# Fitting a nanobody to a glyoxylase-like hydrolase

How can a binder cover exposed hydrophobic side chains while also satisfying the charges and backbone groups around them? That is the problem at this site on a glyoxylase-like metal-dependent hydrolase (beta-lactamase superfamily II) from Fibrobacteraceae. All structures and binding effects here are computed, and none has been tested experimentally.

Target: MKIQGFVCNPFQENAYLVYDEANGEALLIDPGFYNEDEFLKADCFVKKNGLTVRRVLNTHLHLDHCMGNGWVLRKWNLEAEASENDLFLIQHADHQAQMFSLALEETLPLPKSFLKEGDLILVGNIQLKVIEVPGHSRGGLAFYEERENILFVGDTLFRGSYGRTDLPGGDTEKLFDSIRQKLLVLPDDTLVLCGHGPATTIGDEKLQFGLQS

Starting nanobody: AVQLQASGGGFVQPGGSLRLSCAASGFTSSSYAMGWFRQAPGKEREFVSAILRNDIMTYYADSVKGRFTISRDNSKNTVYLQMNSLRAEDTATYYCARDKYPYGPGGENPDEYDVWGQGTQVTVSS

Predicted structure:
Amino acid sequence: MKIQGFVCNPFQENAYLVYDEANGEALLIDPGFYNEDEFLKADCFVKKNGLTVRRVLNTHLHLDHCMGNGWVLRKWNLEAEASENDLFLIQHADHQAQMFSLALEETLPLPKSFLKEGDLILVGNIQLKVIEVPGHSRGGLAFYEERENILFVGDTLFRGSYGRTDLPGGDTEKLFDSIRQKLLVLPDDTLVLCGHGPATTIGDEKLQFGLQS
Amino acid sequence: AVQLQASGGGFVQPGGSLRLSCAASGFTSSSYAMGWFRQAPGKEREFVSAILRNDIMTYYADSVKGRFTISRDNSKNTVYLQMNSLRAEDTATYYCARDKYPYGPGGENPDEYDVWGQGTQVTVSS
């Protein structure tokens, strides 16, 4: 399994292409493509490496993580999958664009397939377990690849920090419950790939929250 | 003893290419995130590139993205930095380093690395 990151939009959002180098099967997490040039960087990587994207996932439906959902639908014929609990965010993408001063030139496609706690996402030999992590948004999701011990955490956890909870649907107590009960229970050597900024490990973030790793 | 030996530096004209090598001994490099850093005279050491355990992911500083490629040969226990389209601002001493932890994230902060190689000089001049 290999991972290619793409830094997208003015918020420096991390999109992740996760692929099986043995069979070329791939999935894409949080396509935050701001414009065609950002989409084309990912599309060129896919073509150059002989990859086929099979699924597109959103950790949550804040605009900077999903504004590329239209590009992947039009160009790859793929509908993004997300939590139903975040539908209200993408339904009001124009309001998000105004709030964050982002240019949004299209109506974004709504997810039609929904992910829940314990669901398994299978693409080639890649297996992601869905973990519900509400707090930054109502429908926040993390995706856990157990065999390689890798966690795609969206905006719930960052290196030395955690997601804001002052946006619509945010809840500080739920965020801390999600981090402590769902994420910090994973192995210390779990590689954490964040929605923004650098990677971290569960062990390092335990130390930040006053837990031993 | 855990050691890193960087080599492959030299003089090159702008637009040229070099390949740096970082030979690891005393540990299995594929179990660690390995990084390349550089330091110009009078400046702080800056991040260049990292390769994570089992080559799961690579990443690059913005200033080198698209021009430099990090790789690893597990049979030789060696990490490489292929540097293409070299520029005068790439002139620096290049250091390879190992993340403190076998599962570490390969961060941009030099303080997250516990084993450093000797530097190898890269000079790009017209």

Numbering is sequential along each chain, with no antibody scheme. Initially, the binder's CDR2 loop lies against the target's strands, while CDR3 reaches target Arg159, Asp189 and Ala199 to Thr201. Each trial alters the baseline, the best binder design so far.

## Ser31Arg and Asn109Ser

Will the target be bound less tightly after Ser31Arg and Asn109Ser? No, the prediction is tighter binding. Neither position, in CDR1 and CDR3 respectively, touches the target consistently before or after. Binder Ile56 gains packing against target Ile3, but the contacts do not reveal which substitution helps. Both enter the baseline.

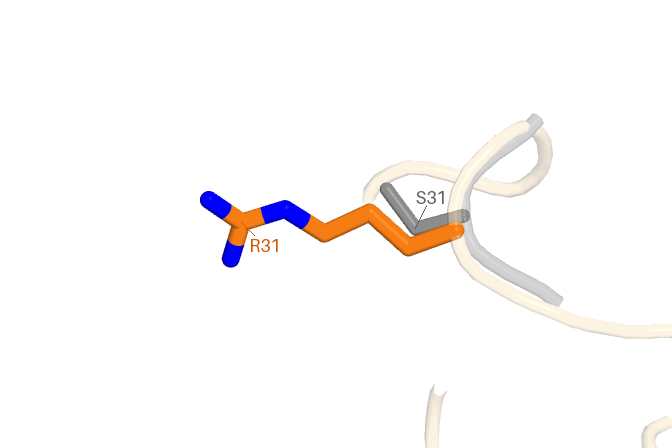
Ser31Arg has no target residue near enough to draw; close-ups show old side chains in gray, new ones in orange and target residues in blue. In every panel, a dashed line is a polar contact in that particular model; the discussion ignores those that don't recur across predictions.

## Met57Leu

Does Met57Leu weaken predicted binding? Yes, greatly. In CDR2, methionine rests against target Ile3, Tyr16 and Leu193, whereas leucine reaches only Ile3. Although both are hydrophobic, the shorter, branched side chain probably fits this patch poorly. Met57 stays.

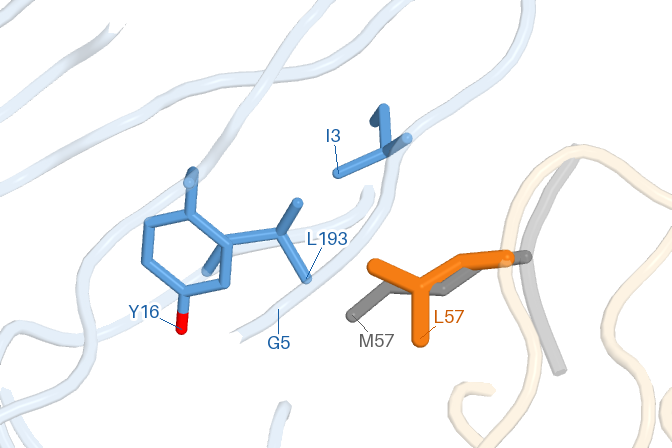
Met57Leu beside target Ile3, Gly5, Tyr16 and Leu193.

## Tyr103Trp

Should Tyr103Trp be considered a gain-of-binding variant? No, it is predicted to lose binding. The CDR3 tyrosine only grazes target Asp189 and Thr201, while the larger tryptophan settles against both. This closer contact does not explain the loss, and Tyr103 is kept.

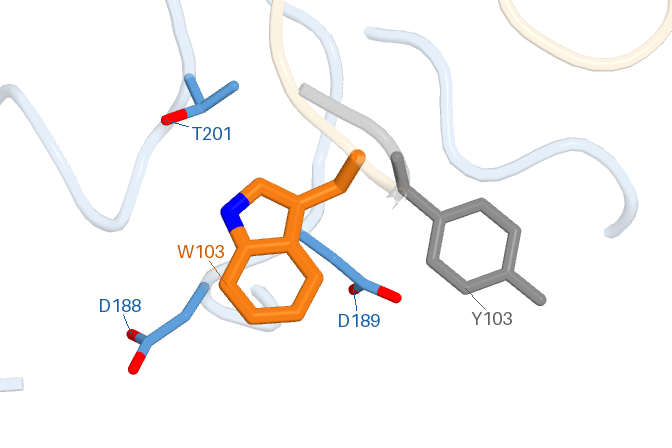
Tyr103Trp beside target Asp188, Asp189 and Thr201.

## Met57Pro and Ser109Asn

What is the impact of Met57Pro with Ser109Asn? Computed binding strength falls sharply. The variant cannot be placed reliably on the target, so its contacts are unknown. Proline may distort CDR2 and forfeit methionine's hydrophobic packing, while Ser109Asn restores the starting residue, but their effects are not separated. Neither is adopted.

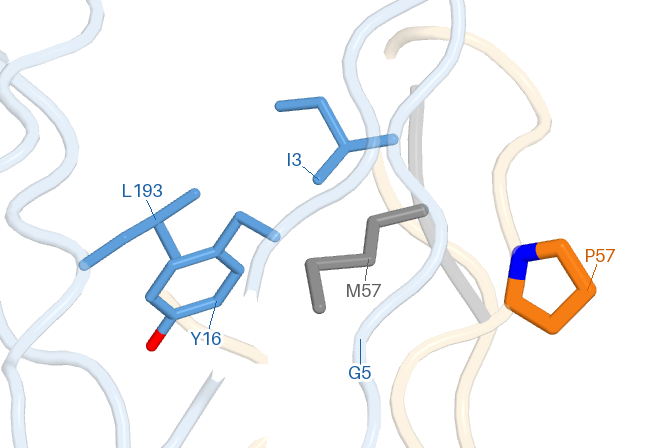
Met57Pro, overlaid on the earlier pose, with target Ile3, Tyr16 and Leu193.

## Arg53Gly and Met57Phe

Do Arg53Gly and Met57Phe push affinity up or down? Far down, by prediction, with no dependable binding arrangement. Baseline Arg53, in CDR2, forms a salt bridge with target Glu148 and hydrogen bonds to the backbone of Glu148 and Asn149. Glycine has no side chain for this, and phenylalanine replaces flexible methionine with a rigid ring. Either could contribute, and both are dropped.

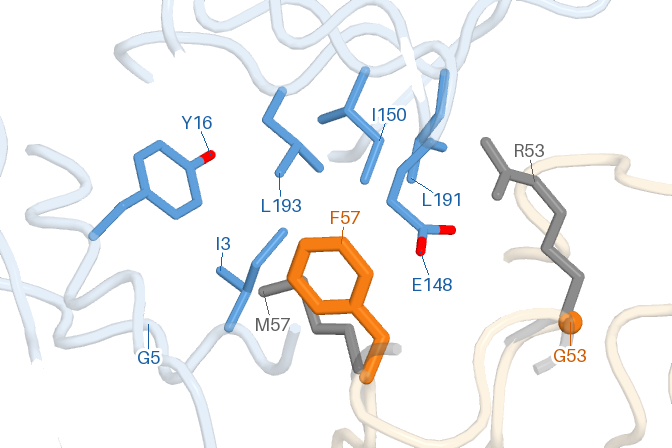
Arg53Gly and Met57Phe, overlaid on the earlier pose, with target Ile3, Tyr16, Glu148 and Leu193.

## Glu112Asp

Will the target be held less tightly after Glu112Asp? No, more tightly in the model. Both acidic residues form a salt bridge from CDR3 to target Arg159, and binder Ile56 loses its packing against target Glu148. Aspartate, one methylene shorter, may hold the charge with less freedom of movement, though the contacts do not establish this. Asp112 joins the baseline.

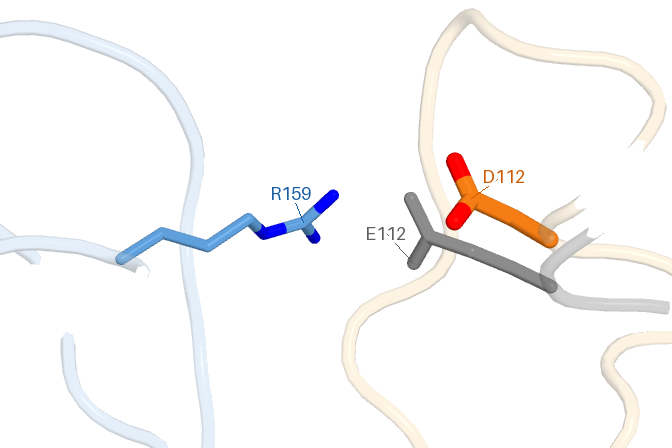
Glu112Asp beside target Arg159.

## Gly106Phe

Does Gly106Phe weaken binding? Yes, the predicted loss is large. This CDR3 position keeps its backbone hydrogen bond to target Arg159, but binder Asp112 loses its salt bridge to that arginine. The ring finds no packing partner on the target and may disturb a loop shape that glycine permits. Gly106 remains.

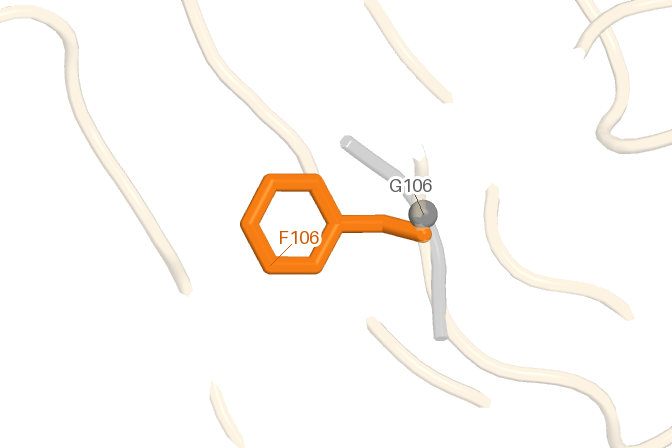
Gly106Phe, with no target residue close enough to show.

## Leu52Gly

Does Leu52Gly count as a gain-of-binding variant? No, its computed binding is much weaker. Leucine in CDR2 leans on target Leu191, while glycine makes no lasting contact. Binder Ile56 also trades target Met1 for Glu148, and binder Asn54 gains a hydrogen bond to Glu148. These additions apparently cannot repay the lost hydrophobic packing, so Leu52 stays.

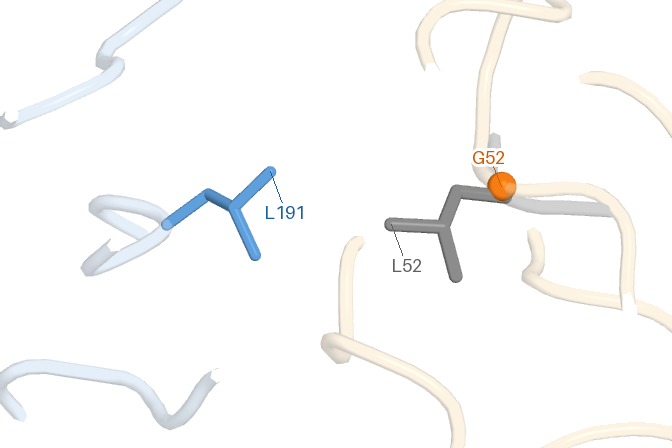
Leu52Gly beside target Leu191.

## Met57Tyr

How does Met57Tyr affect binding strength? It is predicted to decrease. Tyrosine meets target Ile3, Tyr16 and Leu193 just as methionine does, so the partners alone offer no explanation. A rigid ring with a polar hydroxyl may conform less well to this surface. The baseline is unchanged.

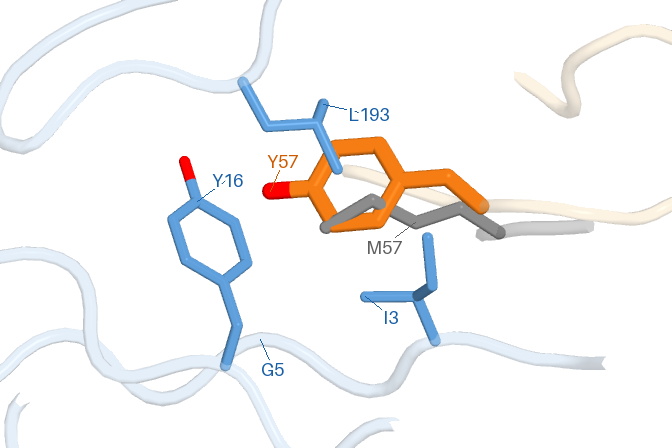
Met57Tyr beside target Ile3, Gly5, Tyr16 and Leu193.

## Pro105Tyr

Which way does Pro105Tyr push expected affinity? Steeply down. Proline in CDR3 lies against target Ala199, Thr200 and Thr201, and tyrosine exchanges Thr201 for Arg159. Binder Tyr103 gains packing against target Asp189, but hydrogen bonds disappear between binder Gly106 and target Arg159, and between binder Arg53 and the target's Asn149 backbone. The bulkier residue probably shifts how the binder sits. Pro105 is retained.

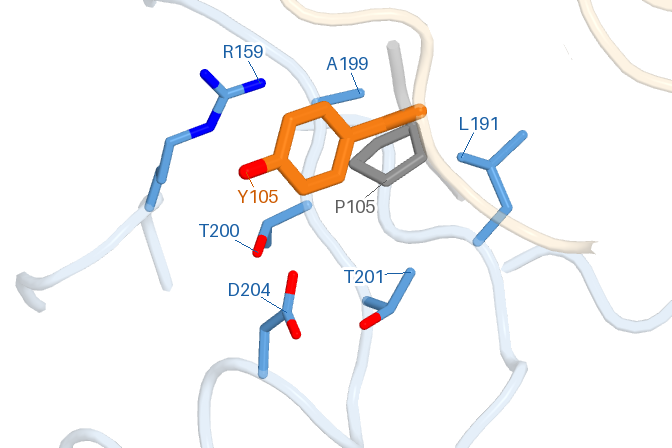
Pro105Tyr beside target Arg159, Ala199, Thr200 and Thr201.

## Met57Leu with Asp112 in place

Will the target be bound less tightly after Met57Leu, now that the binder carries Asp112? Yes, far less tightly, by prediction. Leucine keeps target Ile3 and Leu193 this time but misses Tyr16, again suggesting a poorer fit than methionine. It is not adopted.

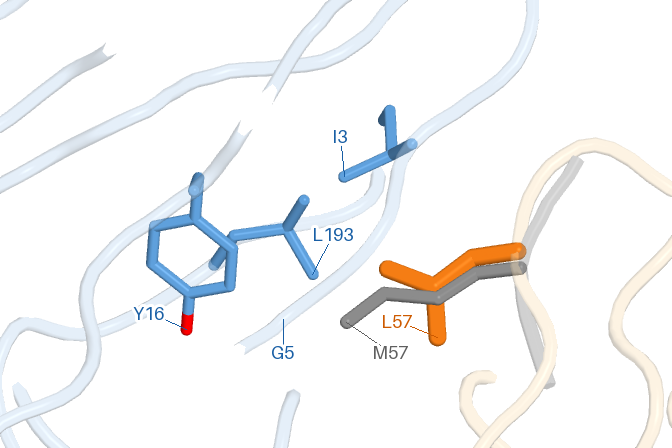
Met57Leu with target Ile3, Gly5, Tyr16 and Leu193.

## Met57Leu and Pro110Glu

Do Met57Leu and Pro110Glu weaken modelled binding? Yes, severely. Leucine again loses target Tyr16, while CDR3 position 110 has no persistent target contact as either residue. Met57Leu alone already brings a large loss, leaving the effect of Pro110Glu unclear. Both are discarded.

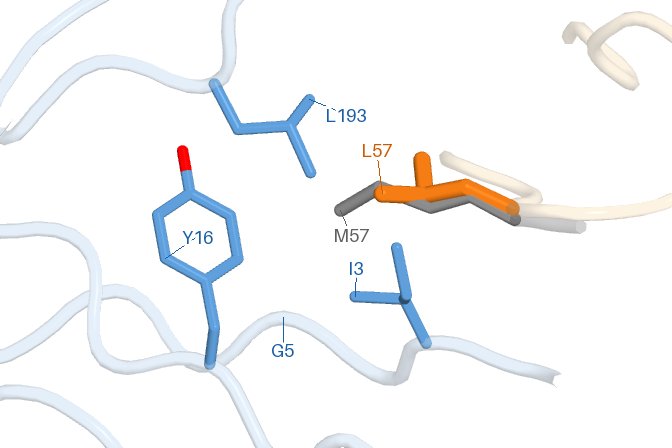
Met57Leu near target Ile3, Gly5, Tyr16 and Leu193.

## Tyr101Lys

Should Tyr101Lys be considered a gain-of-binding variant? Yes, it is predicted to gain binding. The CDR3 tyrosine has no stable target partner, whereas lysine forms a hydrogen bond with target Thr201 and a salt bridge with Asp204, on a target helix. Its long, positively charged side chain plausibly recruits an unused acidic group. Binder Ile56 also regains packing against target Glu148. Lys101 enters the baseline.

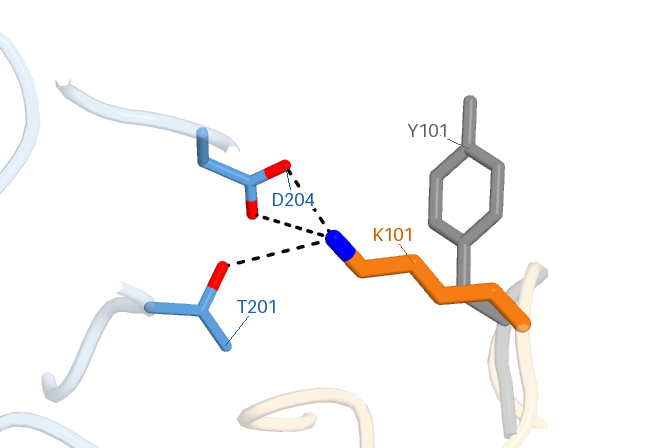
Tyr101Lys beside target Thr201 and Asp204.

## Met57Gly

What does Met57Gly do to binding strength? It lowers it greatly in the model. Glycine merely brushes target Ile3 and gives up Tyr16 and Leu193, while binder Leu52 loses target Leu191. Methionine therefore seems both to cover its own patch and to support neighboring packing. It stays.

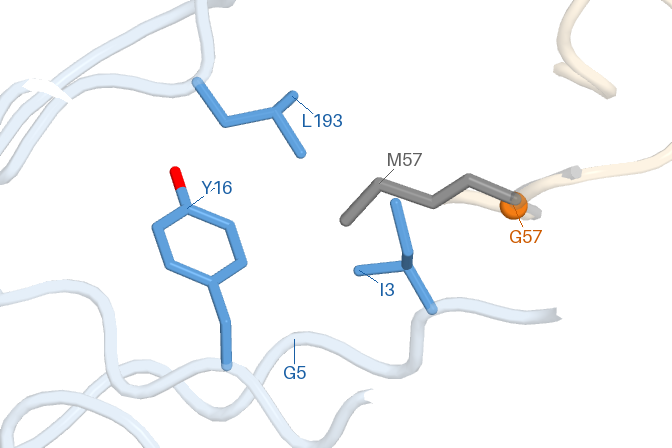
Met57Gly beside target Ile3, Gly5, Tyr16 and Leu193.

## Met57Leu and Pro105Gly

Do Met57Leu and Pro105Gly move predicted affinity up or down? Down, by a wide margin. Leucine here retains target Ile3, Tyr16 and Leu193, but proline's close packing gives way to glancing contact with target Arg159, Leu191, Ala199 and Thr201. Glycine may loosen CDR3, yet leucine is costly alone in earlier trials, so the loss cannot be apportioned. Neither is kept.

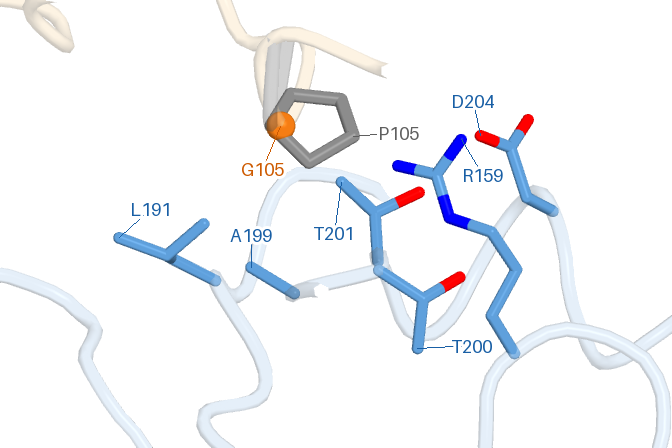
Pro105Gly beside target Arg159, Leu191, Ala199, Thr200 and Thr201.

## Arg53Gly

Will the target be bound less tightly after Arg53Gly alone? Yes, much weaker binding is expected. No trustworthy model of the complex emerges, so new contacts cannot be read. Losing arginine's salt bridge to target Glu148 and its hydrogen bonds to the adjacent backbone probably removes an anchor. Arg53 stays.

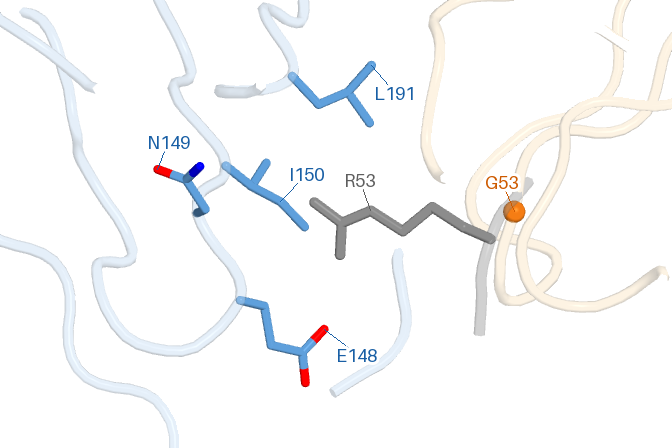
Arg53Gly, overlaid on the earlier pose, with target Glu148, Asn149, Ile150 and Leu191.

## Ser31Arg, Tyr101Lys, Asn109Ser and Glu112Asp together

Which design comes out best? The one carrying these substitutions, which is predicted to bind far better than the starting nanobody and has a confidently modelled interface.

Final nanobody: AVQLQASGGGFVQPGGSLRLSCAASGFTSSRYAMGWFRQAPGKEREFVSAILRNDIMTYYADSVKGRFTISRDNSKNTVYLQMNSLRAEDTATYYCARDKKPYGPGGESPDDYDVWGQGTQVTVSS

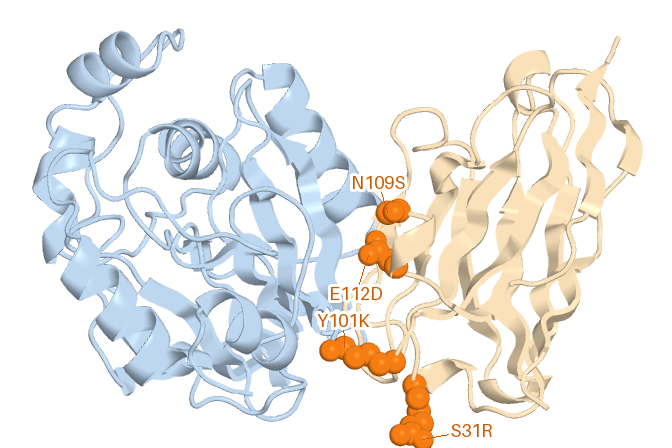
The final complex, with the target pale blue, the binder pale orange and side chains that differ from the start as orange spheres.

What does this target want from a binder? In CDR2, the predictions favor hydrophobic side chains of matching shape: Leu52 against target Leu191, flexible Met57 across target Ile3, Tyr16 and Leu193, and Ile56 against target Met1, Glu148 and Ile150, with its backbone bonded to that of Ile3. Alongside them, binder Arg53 supplies positive charge and hydrogen bonds to the target's Glu148 and Asn149 loop.

In CDR3, they favor complementary charges, with Lys101 facing target Asp204 and the short, acidic Asp112 facing target Arg159. Compact Pro105 fits target Ala199 to Thr201, the Gly106 backbone bonds to target Arg159, and Tyr103 rests on target Asp189.

The predictions argue against larger aromatic residues at binder positions 103, 105 and 106, glycine at 52, 53 or 57, and exchanging Met57 for leucine or tyrosine, even when the replacement touches the same target residues.